The target is an HPt domain-containing protein from Peribacillus: MNLVNMEKYKNSLFGNIKNKLSNWLELDGGQTIPAKEIFRFLHSVKGTAGTLQLCGLTAITEQLLDGIDEDSERVWNRTELRNFLFELIEHTSKVIMHTLLSNDKQGHILAPQAFHEENEG

The starting binder is an antibody Fv: VH: QVQLVQSGAEVKKPGASVKVSCKASGYDITESFINWVRQATGQGLEWMGGMNALFELIGYAQKFQGRVTMTTNTAISTAYMELSSLRSEDTAVYYCVRASSLFLGGPISRALDPWGQGTLVTVSS VL: QSVLTQPPSASGTPGQRVTISCSGSSSNIGGSGVSWYQQLPGTAPKLLIYSNNKRPSGVPDRFSGSKSGTSASLAIGGLQSEDEADYYCAALGEEDLFGTVFGGGTRLTVL

Predicted starting complex, target first:
């Protein structure tokens, strides 16, 4: 595959997110994940997204990290993990799709409004 | 305007299959989960399944496992739900609905909005 | 059977305040925000409340929601005849991947 380096790194990042989500979603009801592991993954995504100038993805990972203490000995149960994964999937889907469309068509710009729900008219 | 427009009403015999379409406008169906919910006449809402096409993630309610298939044609921003081996108790209005969320650092809520107009599927001998 | 329990009916007179309860467990309401849907006869459900107590644009502020522990409540103040509808609570469930669980619905009658 003969792609520019930026596109290769974006595809790798998106593939890594997909793989991690799939692994976490396959957990049985009794299995848990250390909060540390979740923090390290998000921190890695944030850093790579920042380097690739994926502002929407950087912002959502920053918000998710605010809820997680790296030094915590906390483990997440299945319900906590699945609720968190729903947010991650929902927000990253929008950002990733808008990123791919912008690169493909040029002139499409991912808007920060992608993170706002329609709360008030 | 974000809208979901569904295919028209269907009449089927027991044992047949039905495939309902749901076309999204005002957004791309790969941006959010799309869910299917049905409602038998005079009864409550019943979640059937949902999917995120970008990550290829699909969840089916256990009641419908083996009979339901959810697919998309992303080029035309359209989702499909196919229910096979139909029975009379499958007579219902079938809705597609977008699932959205607002991240607040607390418990996550699924906001089901907008709903399609519904597709009546009647299964009779 | 619905996973979330609602009273099957409720009633009030115009101007009253009516509440509709929704009871679940730690595996749904206890770990999830609650949403509420209004279904007028012959129509699709309409989002009324999300994230326990937030209203989307266009929903009057006489509709309010709350959550405590594994229970939630929808309140309708200043009851009007057009509020006569079925009301459903919903939350994320634990059993099915990304599954939504619904209450059985409450038929509200305005006397």
């Amino acid at each position: 595959m003969n792609l520019v380096n930026m596109e290769k790194y974006k595809n790798s990042l998106f593939g890594n997110i997909k793989n991690k989500l799939s692994n976490w979603l396959e957990l049985d009801g009794g299995q848990t994940i250390p909060a540390k592991e979740i923090f390290r993954f998000l921190h890695s995504v944030k850093g790579t997204a920042g380097t690739l100038q994926l502002c929407g993805l950087t912002a959502i990972t920053e918000q998710l990290l605010d809820g997680i203490d790296e030094d915590s000995e906390r483990v997440w149960n299945r319900t906590e993990l699945r609720n968190f994964l729903f947010e991650l999937i929902e927000h990253t889907s929008k950002v990733i799709m808008h990123t791919l469309l912008s690169n493909d068509k040029q002139g499409h710009i991912l808007a920060p409004q992608a993170f706002h729900e329609e709360n008030e008219g | 305007q974000v809208q979901l427009v569904q295919s028209g009403a269907e009449v089927k015999k027991p044992g047949a299959s039905v495939k309902v379409s749901c076309k999204a406008s005002g957004y791309d169906i790969t941006e959010s989960f799309i869910n299917w919910v049905r409602q038998a006449t005079g009864q409550g809402l019943e979640w059937m399944g949902g999917m995120n096409a970008l990550f290829e993630l699909i969840g089916y309610a256990q009641k419908f496992q083996g009979r339901v298939t959810m697919t998309t044609n992303t080029a035309i921003s359209t989702a499909y739900m196919e229910l096979s081996s139909l029975r009379s108790e499958d007579t219902a209005v079938y809705y597609c609905v977008r699932a959205s969320s607002l991240f607040l650092g607390g418990p996550i809520s699924r906001a089901l909005d907008p709903w399609g107009q519904g597709t009546l599927v009647t299964v009779s001998s | 059977q619905s996973v979330l329990t609602q009273p099957p009916s409720a009633s009030g007179t115009p101007g009253q305040r009516v509440t509709i309860s929704c009871s679940g467990s730690s595996s749904n309401i206890g770990g999830s925000g609650v949403s509420w849907y209004q279904q007028l006869p012959g129509t699709a459900p309409k989002l009324l409340i999300y994230s326990n107590n937030k209203r989307p644009s266009g929903v009057p502020d006489r509709f309010s929601g709350s959550k405590s522990g594994t229970s939630a409540s929808l309140a309708i103040g200043g009851l009007q005849s057009e509020d006569e509808a079925d009301y459903y609570c919903a939350a994320l469930g634990e059993e099915d991947l990304f599954g939504t669980v619904f209450g059985g619905g409450t038929r509200l009658t305005v006397l």

The prefixes H: and L: mark the binder's heavy and light chains, each numbered sequentially, and unprefixed residues belong to the target. The site is mostly helical. A hydrophobic patch formed by Leu21, Leu25, Phe86, Ile89, Ile96 and Met97 is bordered by polar residues, including Lys18, Arg82, Asn83, Glu87, Glu90 and Ser93. All structures and binding changes here are computed, not measured. Each step edits the parent sequence, meaning the best design so far.

We begin with isoleucine in place of H:Phe103, leucine in place of H:Ile108 and aspartate in place of L:Glu94. The phenylalanine rests on Gln63, Leu64 and Glu87, H:Ile108 meets Asn83 and Glu87, and the glutamate grazes Arg78, Thr79 and Arg82. Once these edits are introduced, the antibody is predicted to bind neither more tightly nor more weakly, so the parent stays. H:Ile103 only brushes Glu87, while H:Leu108 adds Phe86. Lost and gained packing may cancel.

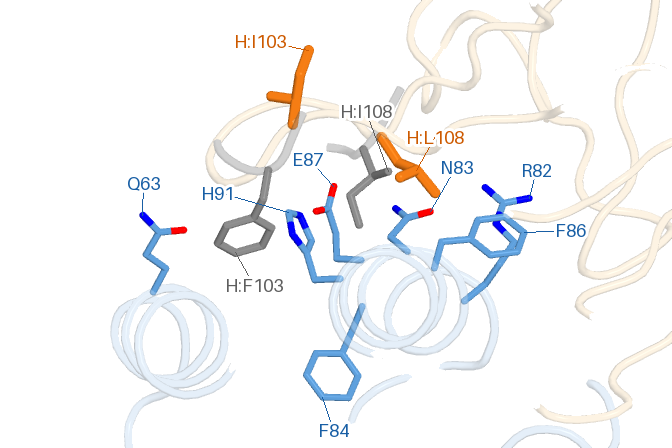
Leucine at H:108 and isoleucine at H:103 near Asn83, Phe86 and Glu87, with old side chains gray, new ones orange and target residues blue. The close-ups each come from a single predicted structure, whose polar contacts are dashed; the description keeps to bonds found in a majority of the models.

The next step puts asparagine in place of H:Ser100, which brushes Phe86 and Glu90, and aspartate in place of both H:Leu102, barely reaching Glu87, and L:Tyr50, which has no steady contact. Computed against the parent sequence, the outcome is flat for binding. The pose shifts and H:Asn100 hydrogen-bonds to Lys94, but neither aspartate engages the target. Packing lost at Gln63, Leu64 and Phe86 may offset the new bond.

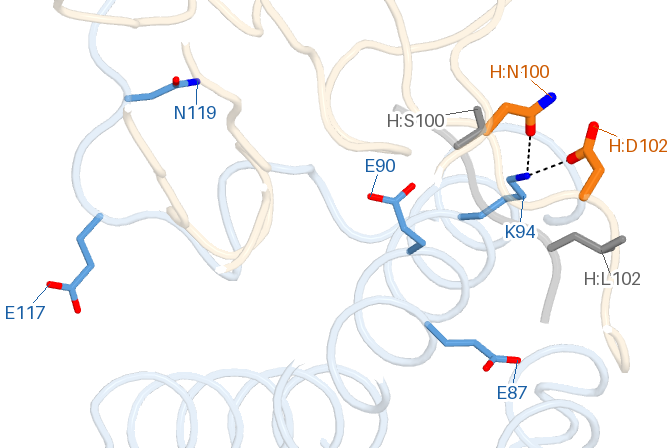
Asparagine at H:100 and aspartate at H:102 near Glu87, Glu90 and Lys94.

Now try asparagine in place of H:Thr30, valine in place of H:Phe103 and asparagine in place of L:Ser32. The threonine lies on Met97, the phenylalanine on Gln63, Leu64 and Glu87, and the serine skims Asn83. The predicted verdict is improved binding, and this becomes the parent sequence. H:Asn30 keeps Met97, and L:Asn32 hydrogen-bonds to Asn83. H:Val103 makes little contact, but H:Leu104 picks up Gln63 and His91, and the H:Gly105 backbone bonds to Glu87. The added polar reach and resettled loop may both help.

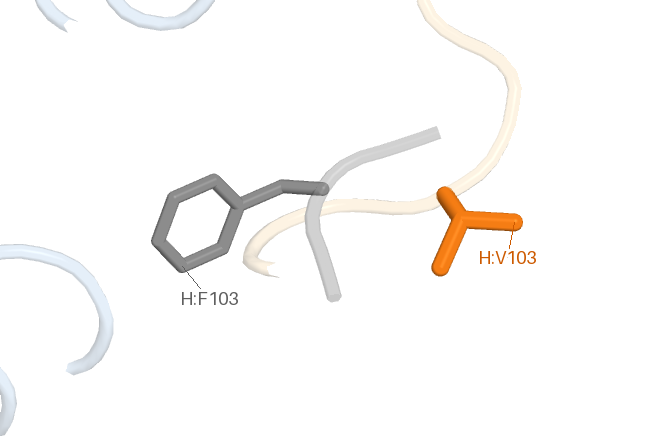
Valine at H:103, with the old binder overlaid on the new pose and no target residue near enough to draw.

Next comes tryptophan in place of both H:Leu54 and L:Glu95, with glutamine in place of H:Leu57. H:Leu54 touches Ser93, Ile96, Pro112 and Phe115, H:Leu57 covers Leu25 and Ile89, and the glutamate just reaches Arg82. What these edits produce is much weaker predicted binding. No reliable pose emerges, so the cause is uncertain. Bulky rings, or a polar amide on the hydrophobic patch, could be responsible.

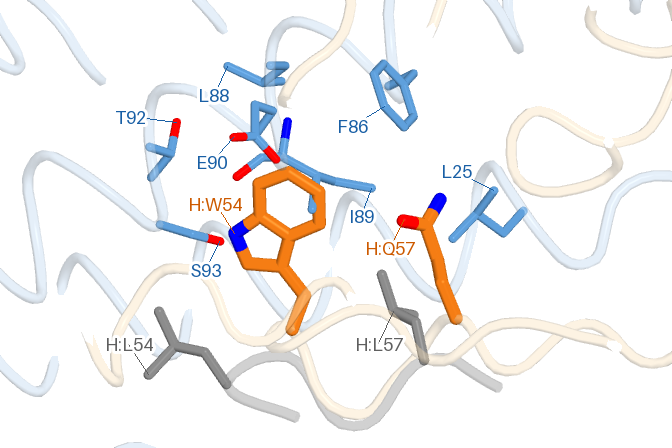
Tryptophan at H:54 and glutamine at H:57, overlaid on the earlier pose near Leu25, Ile89 and Ser93.

Consider histidine in place of H:Asn52, arginine in place of H:Ser100 and alanine in place of L:Leu97. The asparagine contacts Ile89 and bonds to Ser93, the serine grazes Phe86 and Glu90, and the leucine meets Leu25 and Arg82. With these edits, the antibody becomes a far tighter binder in the prediction, and all three are carried forward. In a shifted pose, H:His52 keeps the asparagine's contacts and H:Arg100 forms a salt bridge with Glu90. L:Ala97 still touches Leu25, and its backbone bonds to Arg82, as that of L:Glu94 now does to Arg78. The charge pair probably helps, and the small alanine may let the light-chain loop sit closer.

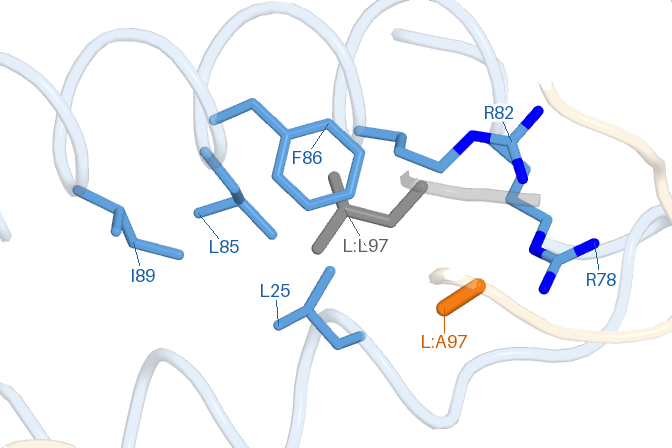
Alanine at L:97 near Leu25, Arg78 and Arg82.

The following step uses lysine in place of H:Arg100, the partner of Glu90, valine in place of H:Ile108, which touches Asn83, Phe86 and Glu87, and threonine in place of H:Arg110, which leans on Phe86. The computed outcome is negative for binding. H:Lys100 loses the salt bridge and sits near the like-charged Lys94. The valine gives up Glu87, the threonine has no steady contact, and H:His52 loses its Ser93 bond. Shorter side chains seem to lack the necessary reach.

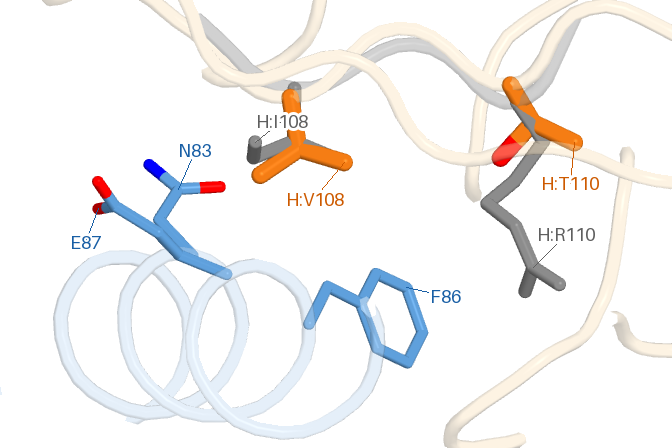
Valine at H:108 and threonine at H:110 near Asn83, Phe86 and Glu87.

Lysine in place of H:Arg100 appears again, now with isoleucine in place of H:Leu57 and tyrosine in place of L:Phe98. The leucine touches Ser22 and Leu25, and the phenylalanine Leu25 and Phe86. The modelled verdict is reduced binding. H:Ile57 trades Ser22 for Ile89 and the tyrosine keeps the same packing, but the lysine scarcely reaches Glu90. The H:His52 bond to Ser93 and the L:Glu94 salt bridge to Arg78 also go. Positive charge alone apparently cannot replace arginine's long, forked side chain.

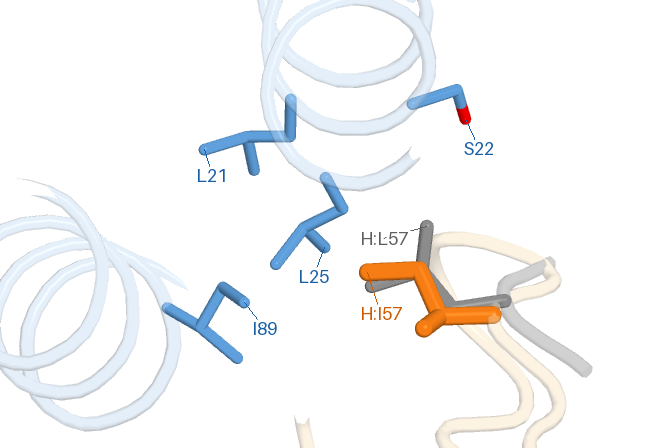
Isoleucine at H:57 near Ser22, Leu25 and Ile89.

Take leucine in place of H:Glu56, histidine in place of H:Ser101 and tyrosine in place of L:Leu92. The glutamate pairs with Lys18, the serine's backbone bonds to Glu90, and L:Leu92 lies against Arg82 and Phe86. The edits are expected to produce much weaker binding. The complex cannot be placed with confidence, though removing a charge pair while adding rings at contact positions is a plausible cause.

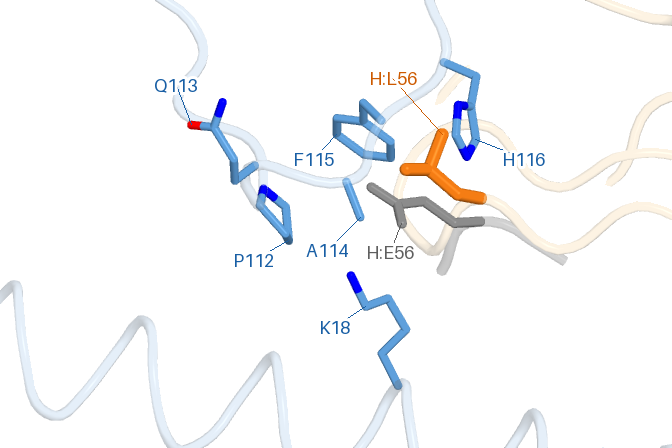
Leucine at H:56, overlaid on the earlier pose near Lys18 and Phe115.

Another step brings glutamate in place of H:Asp28, proline in place of L:Glu94 and isoleucine in place of L:Phe98. The aspartate touches Met97, L:Glu94 holds Arg78 through both backbone and charge, and the phenylalanine spans Leu25 and Phe86. Once these are introduced, the antibody becomes a weaker predicted binder. The pose moves, H:Glu28 adds Leu101, and L:Ile98 keeps only Phe86. Proline preserves the backbone bond to Arg78 but cannot form the salt bridge, which may be the costlier loss.

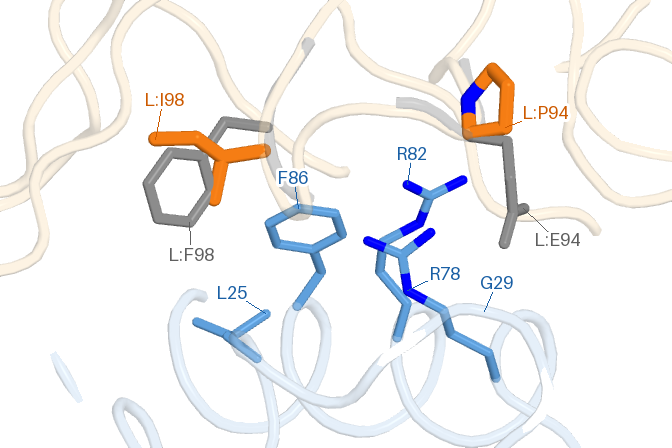
Proline at L:94 and isoleucine at L:98 near Leu25, Arg78 and Phe86.

Now come valine in place of H:Ala53, isoleucine in place of H:Leu54 and phenylalanine in place of L:Asp96. The alanine has no steady contact, the leucine meets Ser93, Ile96, Met97 and Phe115, and the aspartate's backbone bonds to Arg82. Against the parent sequence, the computed outcome is negative. In a shifted pose the valine remains idle, H:Ile54 retains only Ile96 and Met97, and L:Phe96 merely skims Arg78 and Arg82. Isoleucine's earlier branching may fit less well, and the lost bond probably costs something too.

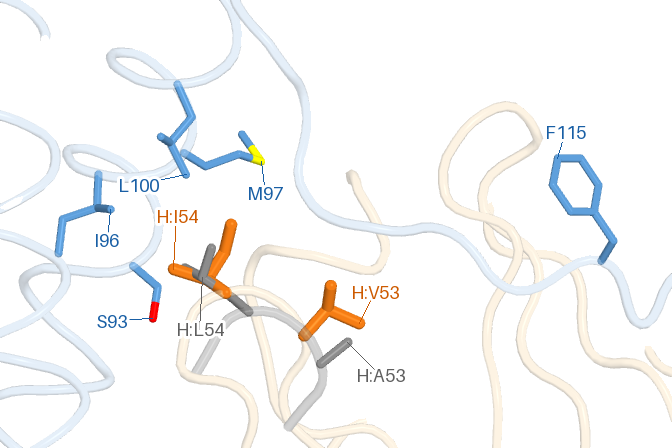
Isoleucine at H:54 and valine at H:53 near Ser93, Ile96 and Met97.

The next step combines arginine in place of H:Ser101, glutamate in place of L:Gly31, phenylalanine in place of L:Gly93 and tyrosine in place of L:Asp96. The serine's backbone bonds to Glu90, L:Gly31 brushes Thr79 and Asn83, and the other two backbones bond to Arg82. The predicted verdict is sharply reduced binding, with no dependable pose to inspect. Where the backbone itself reaches the target, there may be little room for large side chains.

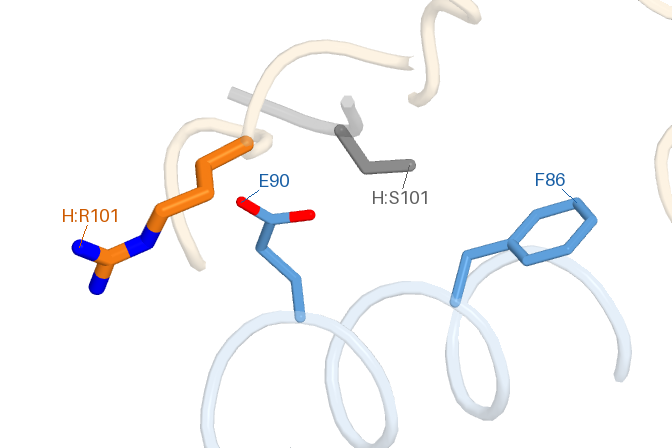
Arginine at H:101, overlaid on the earlier pose near Phe86 and Glu90.

Try serine in place of H:Asp28, leucine in place of H:Phe55, and tyrosine in place of both H:Phe33 and H:Ser101. The aspartate touches Met97, H:Phe33 covers Phe86 and Ile89, and H:Ser101 bonds to Glu90. H:Phe55 sits among Lys18, Leu21, Ile89, Ser93 and Ile96. What results is far weaker modelled binding. H:Tyr33 keeps its packing, but H:Ser28 loses Met97 and H:Leu55 loses Leu21 and Ile96. H:Tyr101 meets Phe86 without bonding to Glu90, and the shifted pose breaks the Lys18 and Glu90 salt bridges. Underfilling one spot while crowding another could explain this.

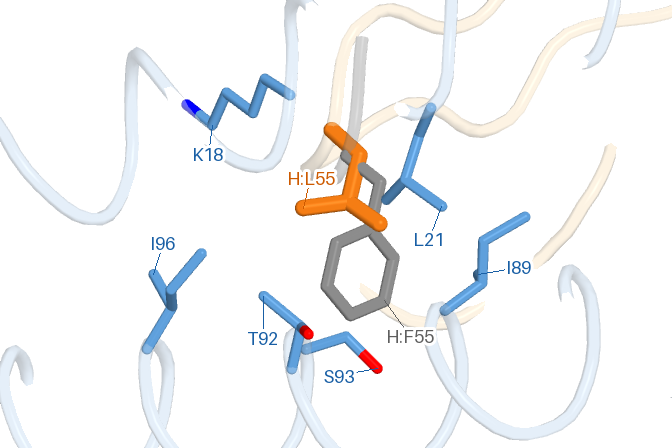
Leucine at H:55 near Leu21, Ile89 and Ile96, with the old binder overlaid on the new pose.

Then we test glycine in place of H:Asp28, tyrosine in place of H:Leu54 and leucine in place of H:Ile108. These residues contact, respectively, Met97, the stretch around Ile96 together with Phe115, and Asn83, Phe86 and Glu87. With the edits in, the antibody becomes a much weaker binder by prediction. Glycine loses Met97 and H:Leu108 loses Glu87. H:Tyr54 reaches Lys18 and Leu100, but the pose shifts, H:Phe55 leaves Ile96, and the Glu90 and Arg78 salt bridges break. The larger ring may gain its contacts by displacing more useful ones.

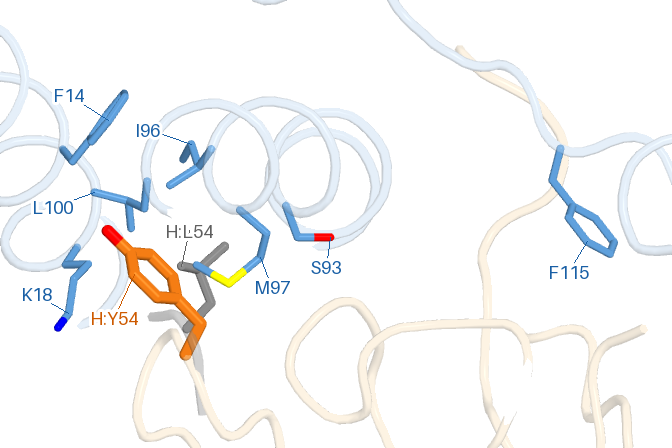
Tyrosine at H:54 near Lys18, Ile96, Met97 and Leu100.

Next are threonine in place of H:Asp28, aspartate in place of H:Glu56, arginine in place of H:Leu104 and leucine in place of L:Phe98. The old residues contact Met97, Lys18, His91, and Leu25 with Phe86, in that order. The computed outcome is positive for binding, making this the parent sequence. H:Thr28 keeps Met97, H:Asp56 keeps the salt bridge, L:Leu98 keeps Phe86, and H:Arg104 has no steady partner. The edited residues gain no contacts, but the pose shifts so that H:Leu54 and H:Phe55 reach Phe14. That extra hydrophobic packing may explain the gain.

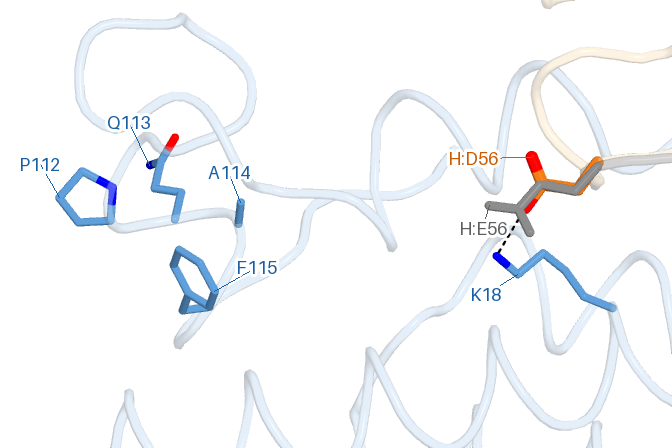
Aspartate at H:56 near Lys18 and Phe115.

Now place tryptophan at H:Asp56, the partner of Lys18, tyrosine at both H:Arg100 and H:Ser101, which engage Glu90, and phenylalanine at L:Leu98, which touches Phe86. The predicted verdict is greatly reduced binding. L:Phe98 keeps Phe86, and H:Tyr101 contacts Phe86 while preserving the backbone bond to Glu90. However, H:Trp56 finds no steady contact, H:Tyr100 only grazes Glu90, and the shifted pose loses Phe14. Neutral rings seem poor substitutes for salt bridges.

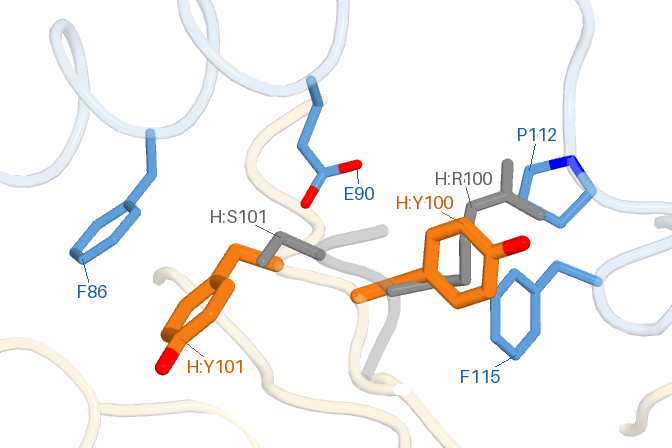
Tyrosines at H:100 and H:101 near Phe86 and Glu90, with the old binder overlaid on the new pose.

Consider glutamine in place of both L:Gly31 and L:Asn32, with isoleucine in place of L:Glu94. The glycine skims Thr79, the asparagine now bonds to Arg82, and the glutamate holds Arg78. These edits produce much weaker computed binding. None of the new residues makes steady contact, and the pose shifts, bringing H:Arg100 near Lys94. Losing the light chain's polar anchors probably unsettles the heavy chain too.

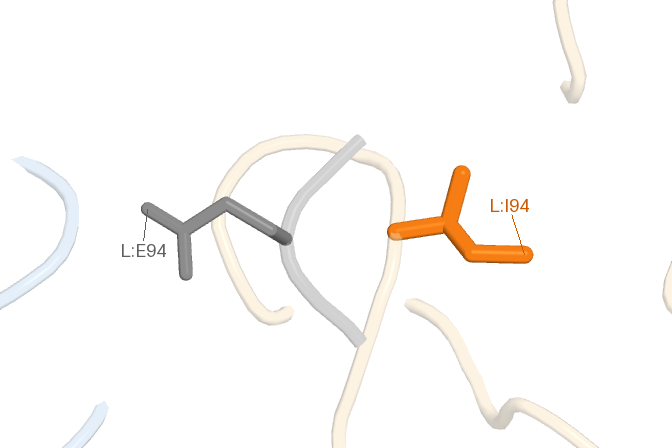
Isoleucine at L:94, with the old binder overlaid on the new pose and no target residue near enough to draw.

The best design carries the edits of the third, fifth and fourteenth steps, and is predicted to bind far better than the start, with a confidently modelled interface: VH: QVQLVQSGAEVKKPGASVKVSCKASGYTINESFINWVRQATGQGLEWMGGMHALFDLIGYAQKFQGRVTMTTNTAISTAYMELSSLRSEDTAVYYCVRARSLVRGGPISRALDPWGQGTLVTVSS VL: QSVLTQPPSASGTPGQRVTISCSGSSSNIGGNGVSWYQQLPGTAPKLLIYSNNKRPSGVPDRFSGSKSGTSASLAIGGLQSEDEADYYCAALGEEDALGTVFGGGTRLTVL

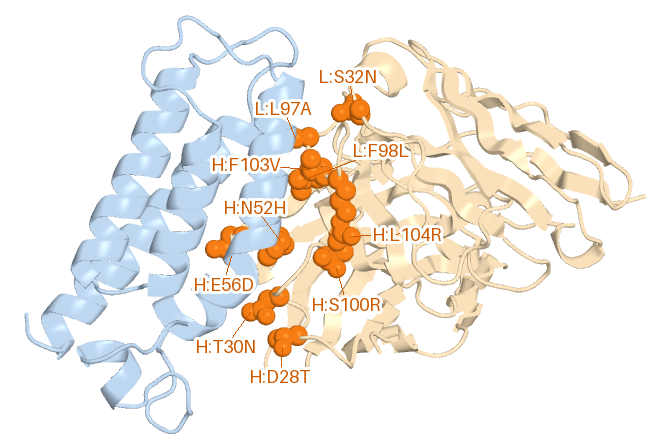
The final complex, with the target pale blue, the binder pale orange and side chains that differ from the start as orange spheres.

Since edits always come in groups, lessons about single positions are inferences. The predictions favor a hydrophobic center, with phenylalanines at H:33 and H:55 and leucines at H:54, H:57, L:92 and L:98 covering Phe14, Leu21, Leu25, Phe86, Ile89 and Ile96. Around it they favor matched charges: arginine at H:100 for Glu90, an acidic residue at H:56 for Lys18, and glutamate at L:94 for Arg78. Histidine at H:52 and asparagine at L:32 supply hydrogen bonds to Ser93 and Arg82. Small residues suit H:101, L:93 and L:97, where the backbone makes the bond.

The predictions disfavor lysine at H:100, large aromatic rings at H:54, bulk at H:101, and trading any of the charge pairs for a hydrophobic side chain.